# Nanobody design review: acyl carrier protein

The target was acyl carrier protein from Mycoplasmatota.

Target sequence: MEILSVINNIAKKKKMAVTINDSNINKSYKELGIDSLDLFDIIVELESEFNIEFSDEKLMKIKTINDLILYIKELKK

Starting nanobody, numbered sequentially along the chain: QVQLVESGGGLVQAGGSLRLSCAASGITSIIRAMGWYRQAPGKERELVAGILSGGLVKYYADSVKGRFTISRDNAKNTVYLQMNSLKPEDTAVYYCAARERGGPRFSYWGQGTQVTVSS

Predicted structure:
């Protein structure tokens, strides 16, 4: 399943007002209207969906959905 | 089965502080994520703070940011919520929730502990 599609499904299920696409994938979480708890929900769900575990240190440096997708791709190798 | 037991609730005046604890037992793997939810009468349960197993990445609701601090002690399998500058709107039953590494979403919940903030 495409990583972006999974992220958008999580956002829809959590009733977030955002849909991520090529035009906004590099906007900050704040610009997208994704608050801290939305991000927590997304992170926790993504770990389950892809059976991965994000490092705290790298998560603290990730600022956009695109950065998150790239990190997921790295962990799935 | 993982079991969660909350403690530390009580009655406090506005501006006061409380520290909630959530002790986990029956663990078959590391608890990957823990969160504190709260539910006021007639309202839906809402997540107020979350923490991952590394202990560095923490998340807060905007309504509590700067006042509440989540922390965890992995050796004791315990998570804490330090609540400072309490307001009457913080009055709720506070629930601890947990997710094991590799497990489904938050599948384990405590019984709740009442926090009442009087004006």
């Amino acid at each position: 399943m495409e990583i972006l599609s999974v992220i958008n499904n999580i956002a829809k299920k959590k009733k977030m007002a955002v849909t991520i696409n090529d035009s906004n994938i590099n906007k900050s979480y704040k610009e997208l209207g994704i608050d801290s708890l939305d991000l927590f929900d997304i992170i926790v769900e993504l770990e389950s969906e892809f059976n991965i575990e994000f490092s705290d240190e790298k998560l603290m440096k990730i600022k956009t959905i695109n950065d998150l997708i790239l990190y997921i791709k790295e962990l799935k190798k | 089965q993982v079991q969660l037991v909350e403690s530390g609730g009580g009655l406090v005046q506005a501006g006061g502080s409380l520290r909630l604890s959530c002790a986990a037992s029956g663990i078959t793997s590391i608890i990957r994520a823990m969160g504190w939810y709260r539910q006021a009468p007639g309202k839906e349960r809402e997540l107020v703070a979350g923490i991952l197993s590394g202990g560095l990445v923490k998340y807060y609701a905007d309504s509590v940011k700067g006042r509440f601090t989540i922390s965890r002690d992995n050796a004791k399998n315990t998570v804490y919520l330090q609540m400072n500058s309490l307001k009457p709107e913080d009055t709720a039953v506070y629930y601890c929730a947990a997710r094991e590494r590799g497990g489904p979403r938050f599948s384990y919940w405590g019984q709740g502990t009442q926090v009442t903030v009087s004006s």

Every structure and binding outcome described here was computed rather than measured.

## Contacts with target Glu53 and Phe40

The first design changed binder arginine 32 to histidine in CDR1 and arginine 101 to tryptophan in CDR3. Both arginines had formed salt bridges with target Glu53, and Arg32 also reached target Glu47 and the Phe54 backbone. Built from the starting nanobody, this variant was predicted to be the weaker binder. It had no reliable pose, plausibly because two positive charges had been withdrawn from an acidic surface.

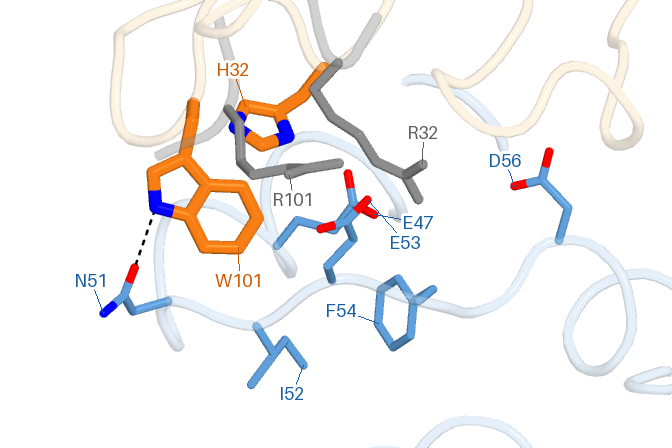
Arginine 32 to histidine and arginine 101 to tryptophan, with old side chains gray, new ones orange, and target residues including Glu47, Glu53 and Phe54 blue. Each close-up shows one of several predicted models, with close polar atoms joined by dashes; the text goes by what most predictions agree on, which may be fewer bonds.

Next came glycine 54 to arginine and tyrosine 59 to leucine, both in CDR2. The glycine had grazed target Asp56, while the tyrosine lay against target Ser36, Leu39 and Phe40. Versus the incumbent, still the starting sequence, the pair was predicted to bind worse. The complex was uncertain, though leucine may have covered this largely hydrophobic patch less well than an aromatic ring.

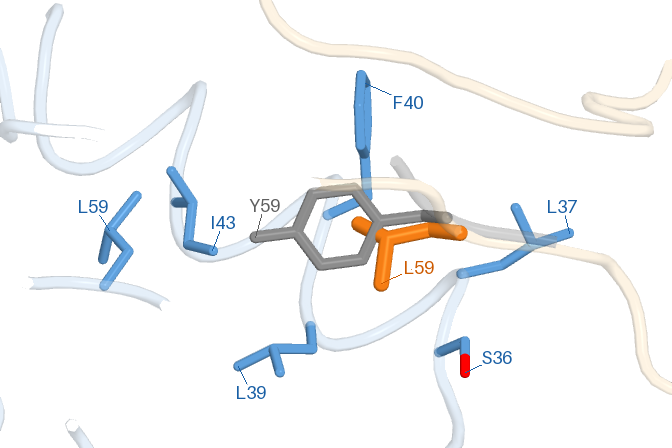
Tyrosine 59 to leucine, beside target Ser36, Leu39 and Phe40.

Tyrosine 59 to leucine was then combined with arginine 99 to tyrosine, at a CDR3 position that had rested on target Ser48. Predicted binding after these substitutions was reduced. Again no dependable pose emerged. The shared leucine was a reasonable suspect, although it was never tested alone.

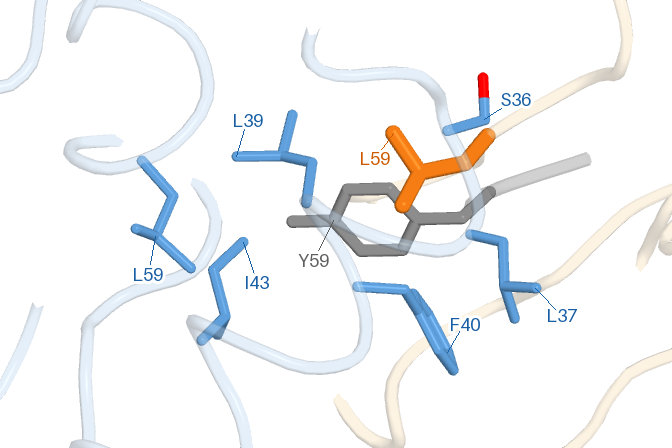
Tyrosine 59 to leucine, with target Leu39, Phe40 and Ile43.

## CDR2 beside target Asp56

Glycine 54 to arginine returned alongside valine 57 to alanine. The glycine had only skimmed target Asp56; the valine had touched target Asp56 and Leu59 and made a backbone hydrogen bond to the aspartate. The substitutions rendered the nanobody a far stronger predicted binder, and this design became the incumbent.

Both new residues lay against target Asp56, although the backbone bonds from binder positions 55 and 57 disappeared. Binder Arg32 gained a salt bridge to that aspartate, and binder Ala33 and Leu52 met target Phe40. A smaller residue at 57 may have let the surrounding surface settle closer, but its contribution could not be separated from the arginine's.

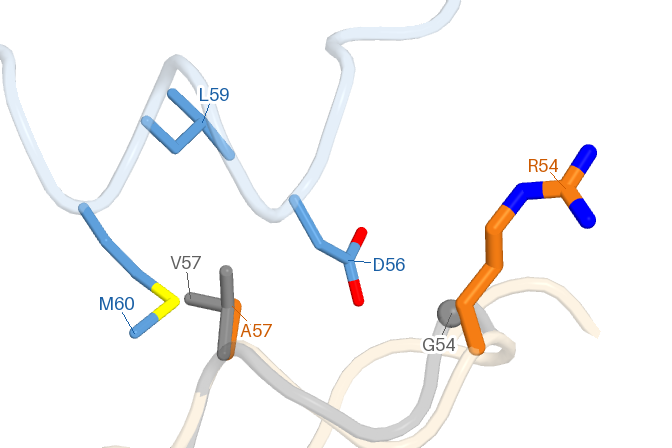
Valine 57 to alanine and glycine 54 to arginine, near target Asp56, Leu59 and Met60.

The following design changed leucine 56 to lysine and tyrosine 59 to isoleucine. The leucine had contacted target Asp56 and Glu57, and the tyrosine had covered target Ser36, Leu39, Phe40 and Ile43. Derived from the new incumbent, it was by far the weaker binder in the prediction. It could not be placed with confidence. Lysine might have suited its acidic neighbours, so the missing ring seemed the likelier cause.

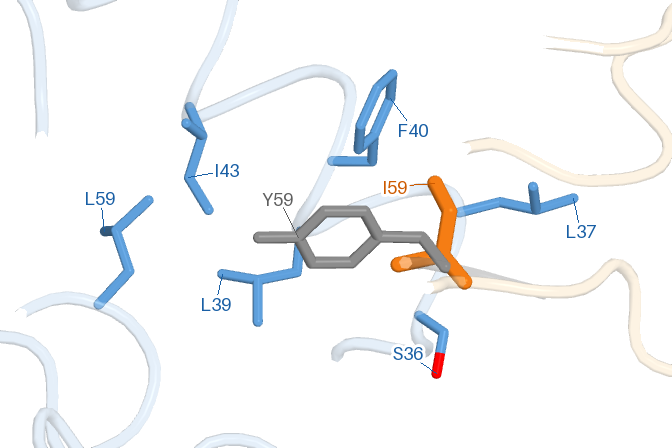
Tyrosine 59 to isoleucine, facing target Ser36, Leu39, Phe40 and Ile43.

Leucine 56 to isoleucine was paired with arginine 99 to isoleucine. In the incumbent, the leucine lay along target Asp56 and Glu57, while the arginine touched target Val44 and formed a salt bridge with Glu45. Against that design, computed binding was far worse. Both isoleucines preserved the packing, but the salt bridge and a backbone hydrogen bond from position 56 to target Asp56 were gone. These losses did not clearly explain so large a drop.

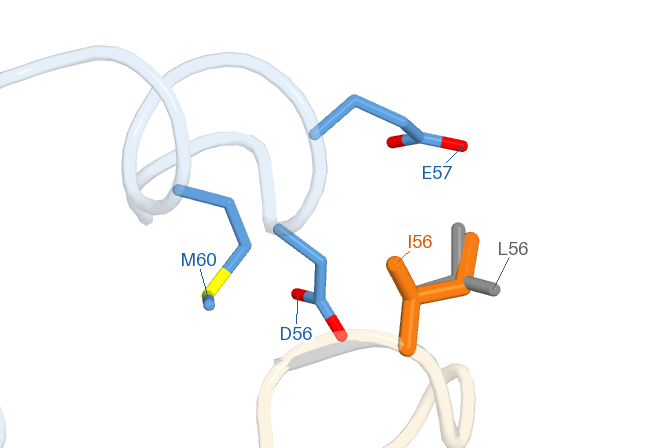
Leucine 56 to isoleucine, beside target Asp56, Glu57 and Met60.

## The CDR3 tip and target Ser48

In CDR3, glycine 103 to histidine accompanied proline 104 to tyrosine. Both original residues had brushed target Ser48, and the proline also Glu45. Modelled binding declined. His103 made only glancing contacts, while Tyr104 leaned on target Glu45 and binder Arg99 lost its bridge to that residue. The bulkier pair may have disturbed a turn suited to glycine and proline.

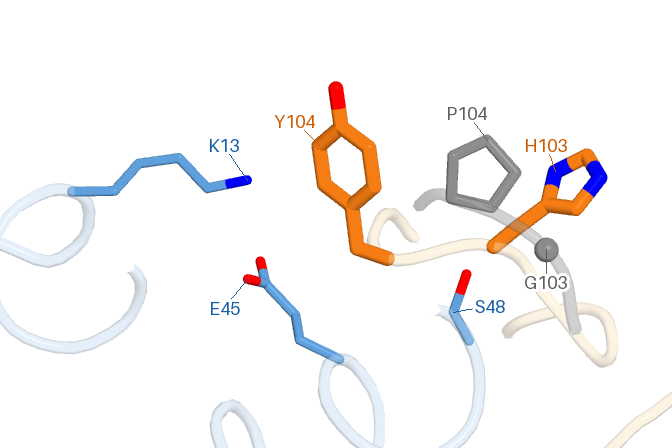
Proline 104 to tyrosine and glycine 103 to histidine, near target Lys13, Glu45 and Ser48.

Arginine 101 to glycine and glycine 102 to phenylalanine replaced, respectively, a salt-bridge partner of target Glu53 and a residue whose backbone bonded to target Ser48. They left the nanobody much less potent in predicted binding. The phenylalanine reached target Asn51, Ile52 and Glu53, but binder Gly101 held no stable contact and Arg32 lost its bridges to target Glu53 and Asp56. New salt bridges elsewhere apparently could not compensate.

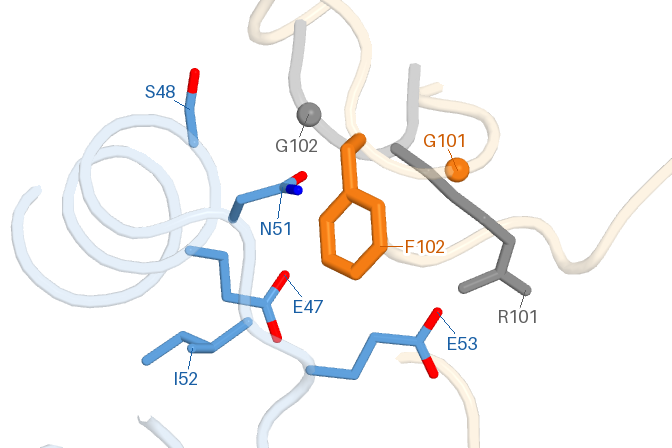
Glycine 102 to phenylalanine and arginine 101 to glycine, with target Ser48, Asn51, Ile52 and Glu53.

Another design reverted arginine 54 to glycine, beside target Asp56, and changed glycine 102 to glutamate, at the bond to target Ser48. It was modelled as a weaker binder than the incumbent. Binder Gly54 and Gly55 gained backbone bonds to target Asp56, but Glu102 found no lasting partner and binder Ala33 left target Phe40. An added negative charge near an acidic surface was a plausible liability.

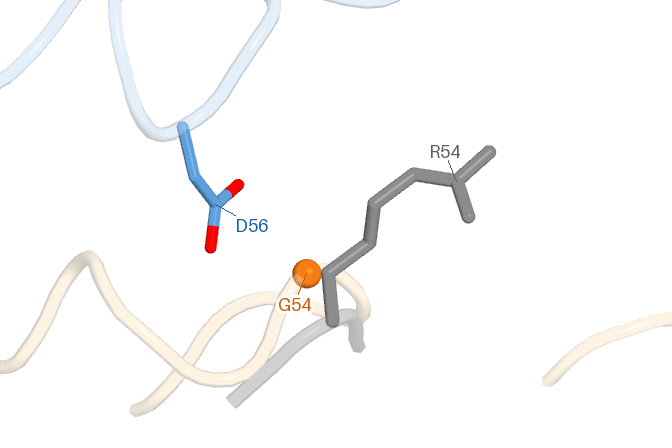
Arginine 54 to glycine, next to target Asp56.

Tyrosine 59 to tryptophan, on the patch around target Phe40, came with glycine 103 to glutamate, at the fringe of target Ser48. Compared with the incumbent, this design was expected to bind far worse. The tryptophan reached target Leu59 but gave up Leu39, and the glutamate stayed peripheral. Binder Leu52 lost target Phe40, and binder Arg99 lost its salt bridge. Either an oversized ring or charge repulsion could have been responsible.

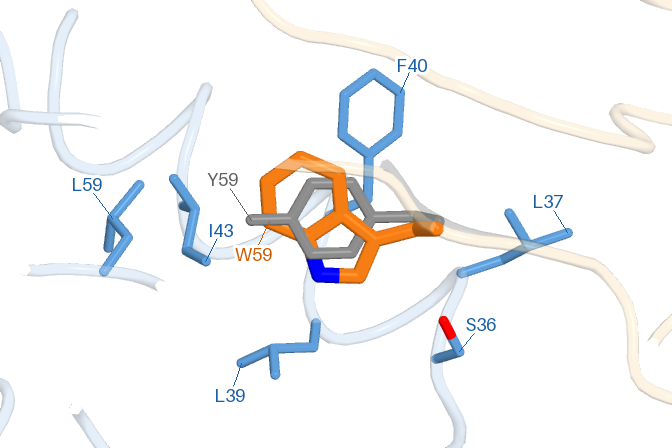
Tyrosine 59 to tryptophan, among target Leu39, Phe40, Ile43 and Leu59.

## Side chains around target Phe40

Arginine 32 to lysine was tried with leucine 52 to lysine. The arginine had bridged target Glu47, Glu53 and Asp56, and the CDR2 leucine had touched target Phe40 and Asp56. Predicted binding fell sharply, and no trustworthy pose remained. Lysine kept the charge at 32 but probably could not match arginine's spread of hydrogen bonds, while at 52 it may have put a charge into hydrophobic packing.

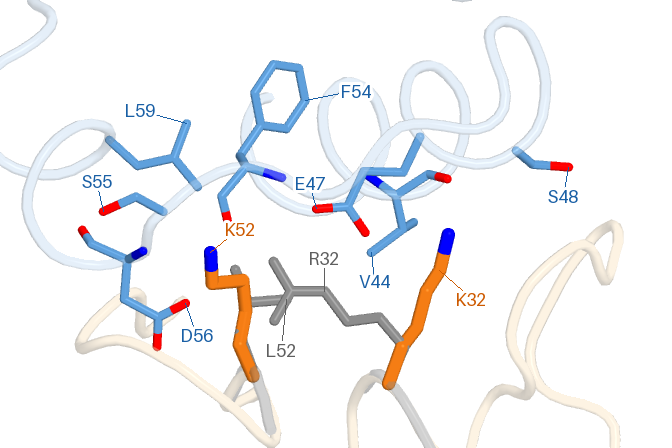
Arginine 32 to lysine and leucine 52 to lysine, overlaid on the earlier design's pose near target Glu47, Phe54 and Asp56.

Glycine 50 to methionine altered a CDR2 residue just within reach of target Phe40, and arginine 99 to valine altered the partner of target Val44 and Glu45. Together they made the nanobody a much poorer predicted binder. The methionine settled against target Phe40, which the valine only grazed, but framework residues Leu47 and Ala61 lost their contacts with target Phe40 and Leu37, respectively. The added bulk may have wedged the framework away.

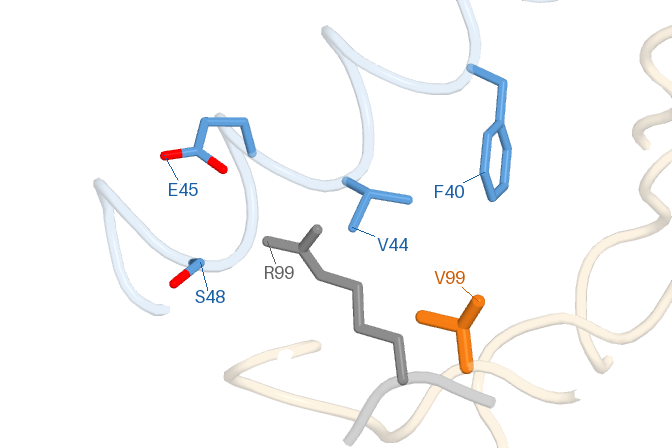
Arginine 99 to valine, with target Phe40, Val44 and Glu45.

The next design carried lysine 58 to glutamine in CDR2 and phenylalanine 106 to leucine in CDR3. The lysine had lightly touched target Ser36, and the phenylalanine had rested against target Phe40. This variant was computed to be much weaker than the incumbent. The glutamine made no consistent contact, the new leucine scarcely reached target Phe40 and Val44, and binder Leu52 also slipped off Phe40. Losing the ring probably loosened this hydrophobic cluster.

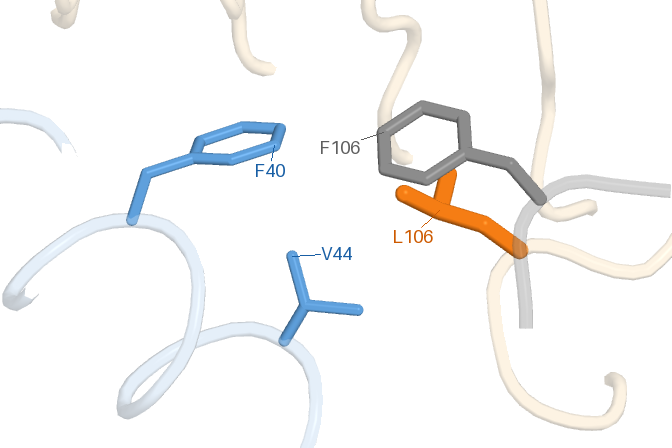
Phenylalanine 106 to leucine, beside target Phe40 and Val44.

## Loops facing target Val44 and the acidic edge

Serine 53 to isoleucine, at a marginal CDR2 contact with target Glu53, was joined by arginine 99 to glutamine, opposite target Val44 and Glu45. Relative to the incumbent, the design was predicted to bind far worse. Its placement was too uncertain for the contacts to implicate either substitution.

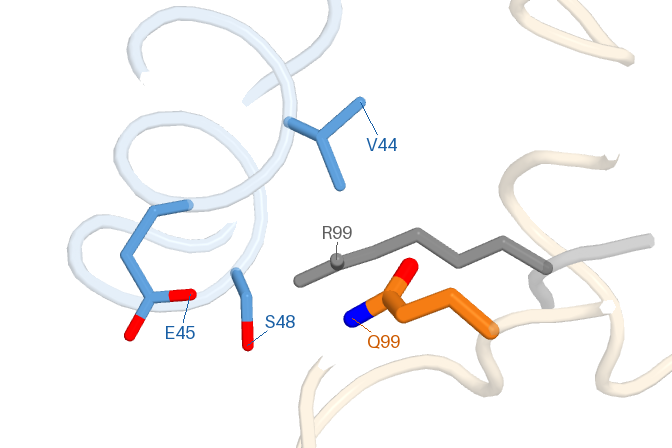
Arginine 99 to glutamine, near target Val44, Glu45 and Ser48.

Arginine 99 to isoleucine reappeared with glycine 103 to asparagine. The arginine had engaged target Val44 and Glu45, whereas the glycine had hardly met target Ser48. Predicted binding improved, and both substitutions passed into the new incumbent.

Binder Ile99 lay against target Phe40 and Val44, a good match for a branched hydrocarbon. Asn103 had no steady partner, but neighbouring Pro104 now rested on target Glu45 and Ser48, suggesting a better-seated loop. The Glu45 salt bridge and the backbone bond from binder position 56 were lost here too, so those losses alone could not explain the earlier isoleucine design.

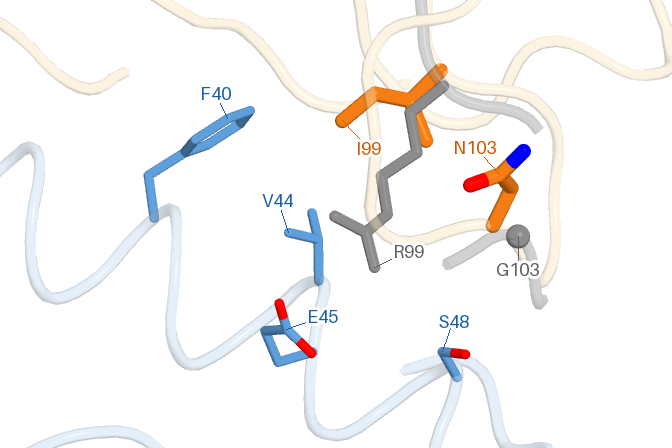
Arginine 99 to isoleucine and glycine 103 to asparagine, with target Phe40, Val44, Glu45 and Ser48.

On that background came arginine 54 to glycine and leucine 56 to isoleucine. The arginine had touched target Asp56 and bonded to it through the backbone, and the leucine had contacted target Glu57. The pair rendered the nanobody more potent in predicted binding and was carried forward.

Binder residues 54 through 57 now all made backbone hydrogen bonds to target Asp56, and Ile56 lay against target Asp56 and Glu57. Glycine's flexibility may have helped the loop curl around the aspartate. Each substitution had earlier appeared in a losing design, so its value apparently depended on the accompanying changes or had been masked by them.

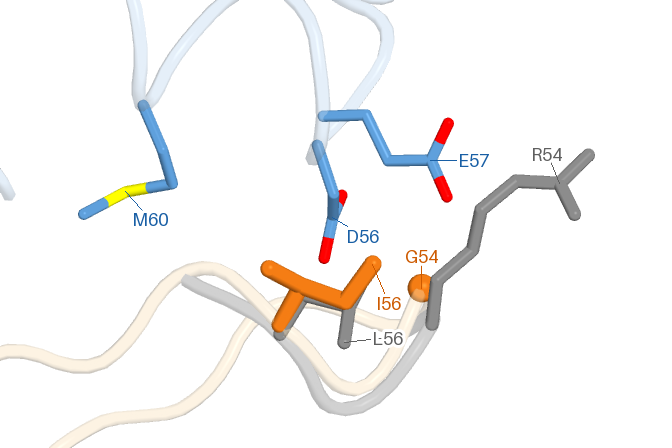
Leucine 56 to isoleucine and arginine 54 to glycine, beside target Asp56, Glu57 and Met60.

Arginine 32 to asparagine was combined with glycine 102 to serine. The arginine had bridged target Glu47, Glu53 and Asp56, and the glycine backbone had bonded to target Ser48. Built from the incumbent, this design was a far weaker binder in the prediction. Both new residues made only faint contacts. Asparagine, short and neutral, presumably could not hold the acidic cluster, and a new hydrogen bond from binder Ser53 to target Glu53 did not make up the difference.

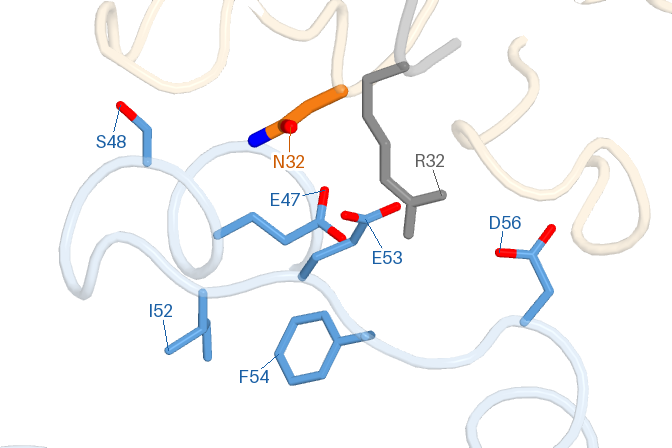
Arginine 32 to asparagine, facing target Glu47, Glu53, Phe54 and Asp56.

## The whole interface

The best design overall carried leucine 56 to isoleucine, valine 57 to alanine, arginine 99 to isoleucine and glycine 103 to asparagine, with position 54 back at glycine. It was predicted to bind far better than the starting nanobody, with a confidently modelled interface.

Final sequence: QVQLVESGGGLVQAGGSLRLSCAASGITSIIRAMGWYRQAPGKERELVAGILSGGIAKYYADSVKGRFTISRDNAKNTVYLQMNSLKPEDTAVYYCAAIERGNPRFSYWGQGTQVTVSS

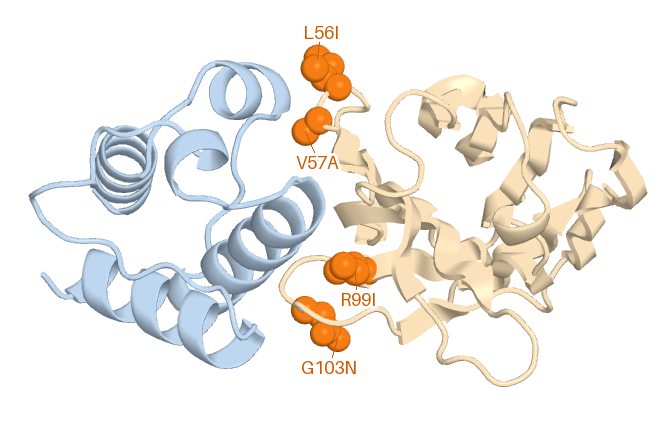
The final complex, with the target pale blue, the binder pale orange and side chains that differ from the start as orange spheres.

The predictions favored a hydrophobic collar around target Phe40, built from the binder's aromatic Tyr59 and Phe106 and aliphatic Ala33, Leu47, Leu52 and Ile99. On the target's acidic edge they favored arginines at binder positions 32 and 101. Target Asp56 was best met by the CDR2 backbone, with glycines at 54 and 55, isoleucine at 56 and a small alanine at 57. In CDR3, Gly102 and Pro104 suited the target helix around Ser48.

Because substitutions always came in pairs, the cautions about single positions remained inferences. The predictions disfavored designs that replaced binder Arg32, even with lysine, or gave up Arg101, Tyr59 or Phe106. They also went against designs with bulk at position 50, a charge at 52, or large or acidic side chains at the CDR3 tip.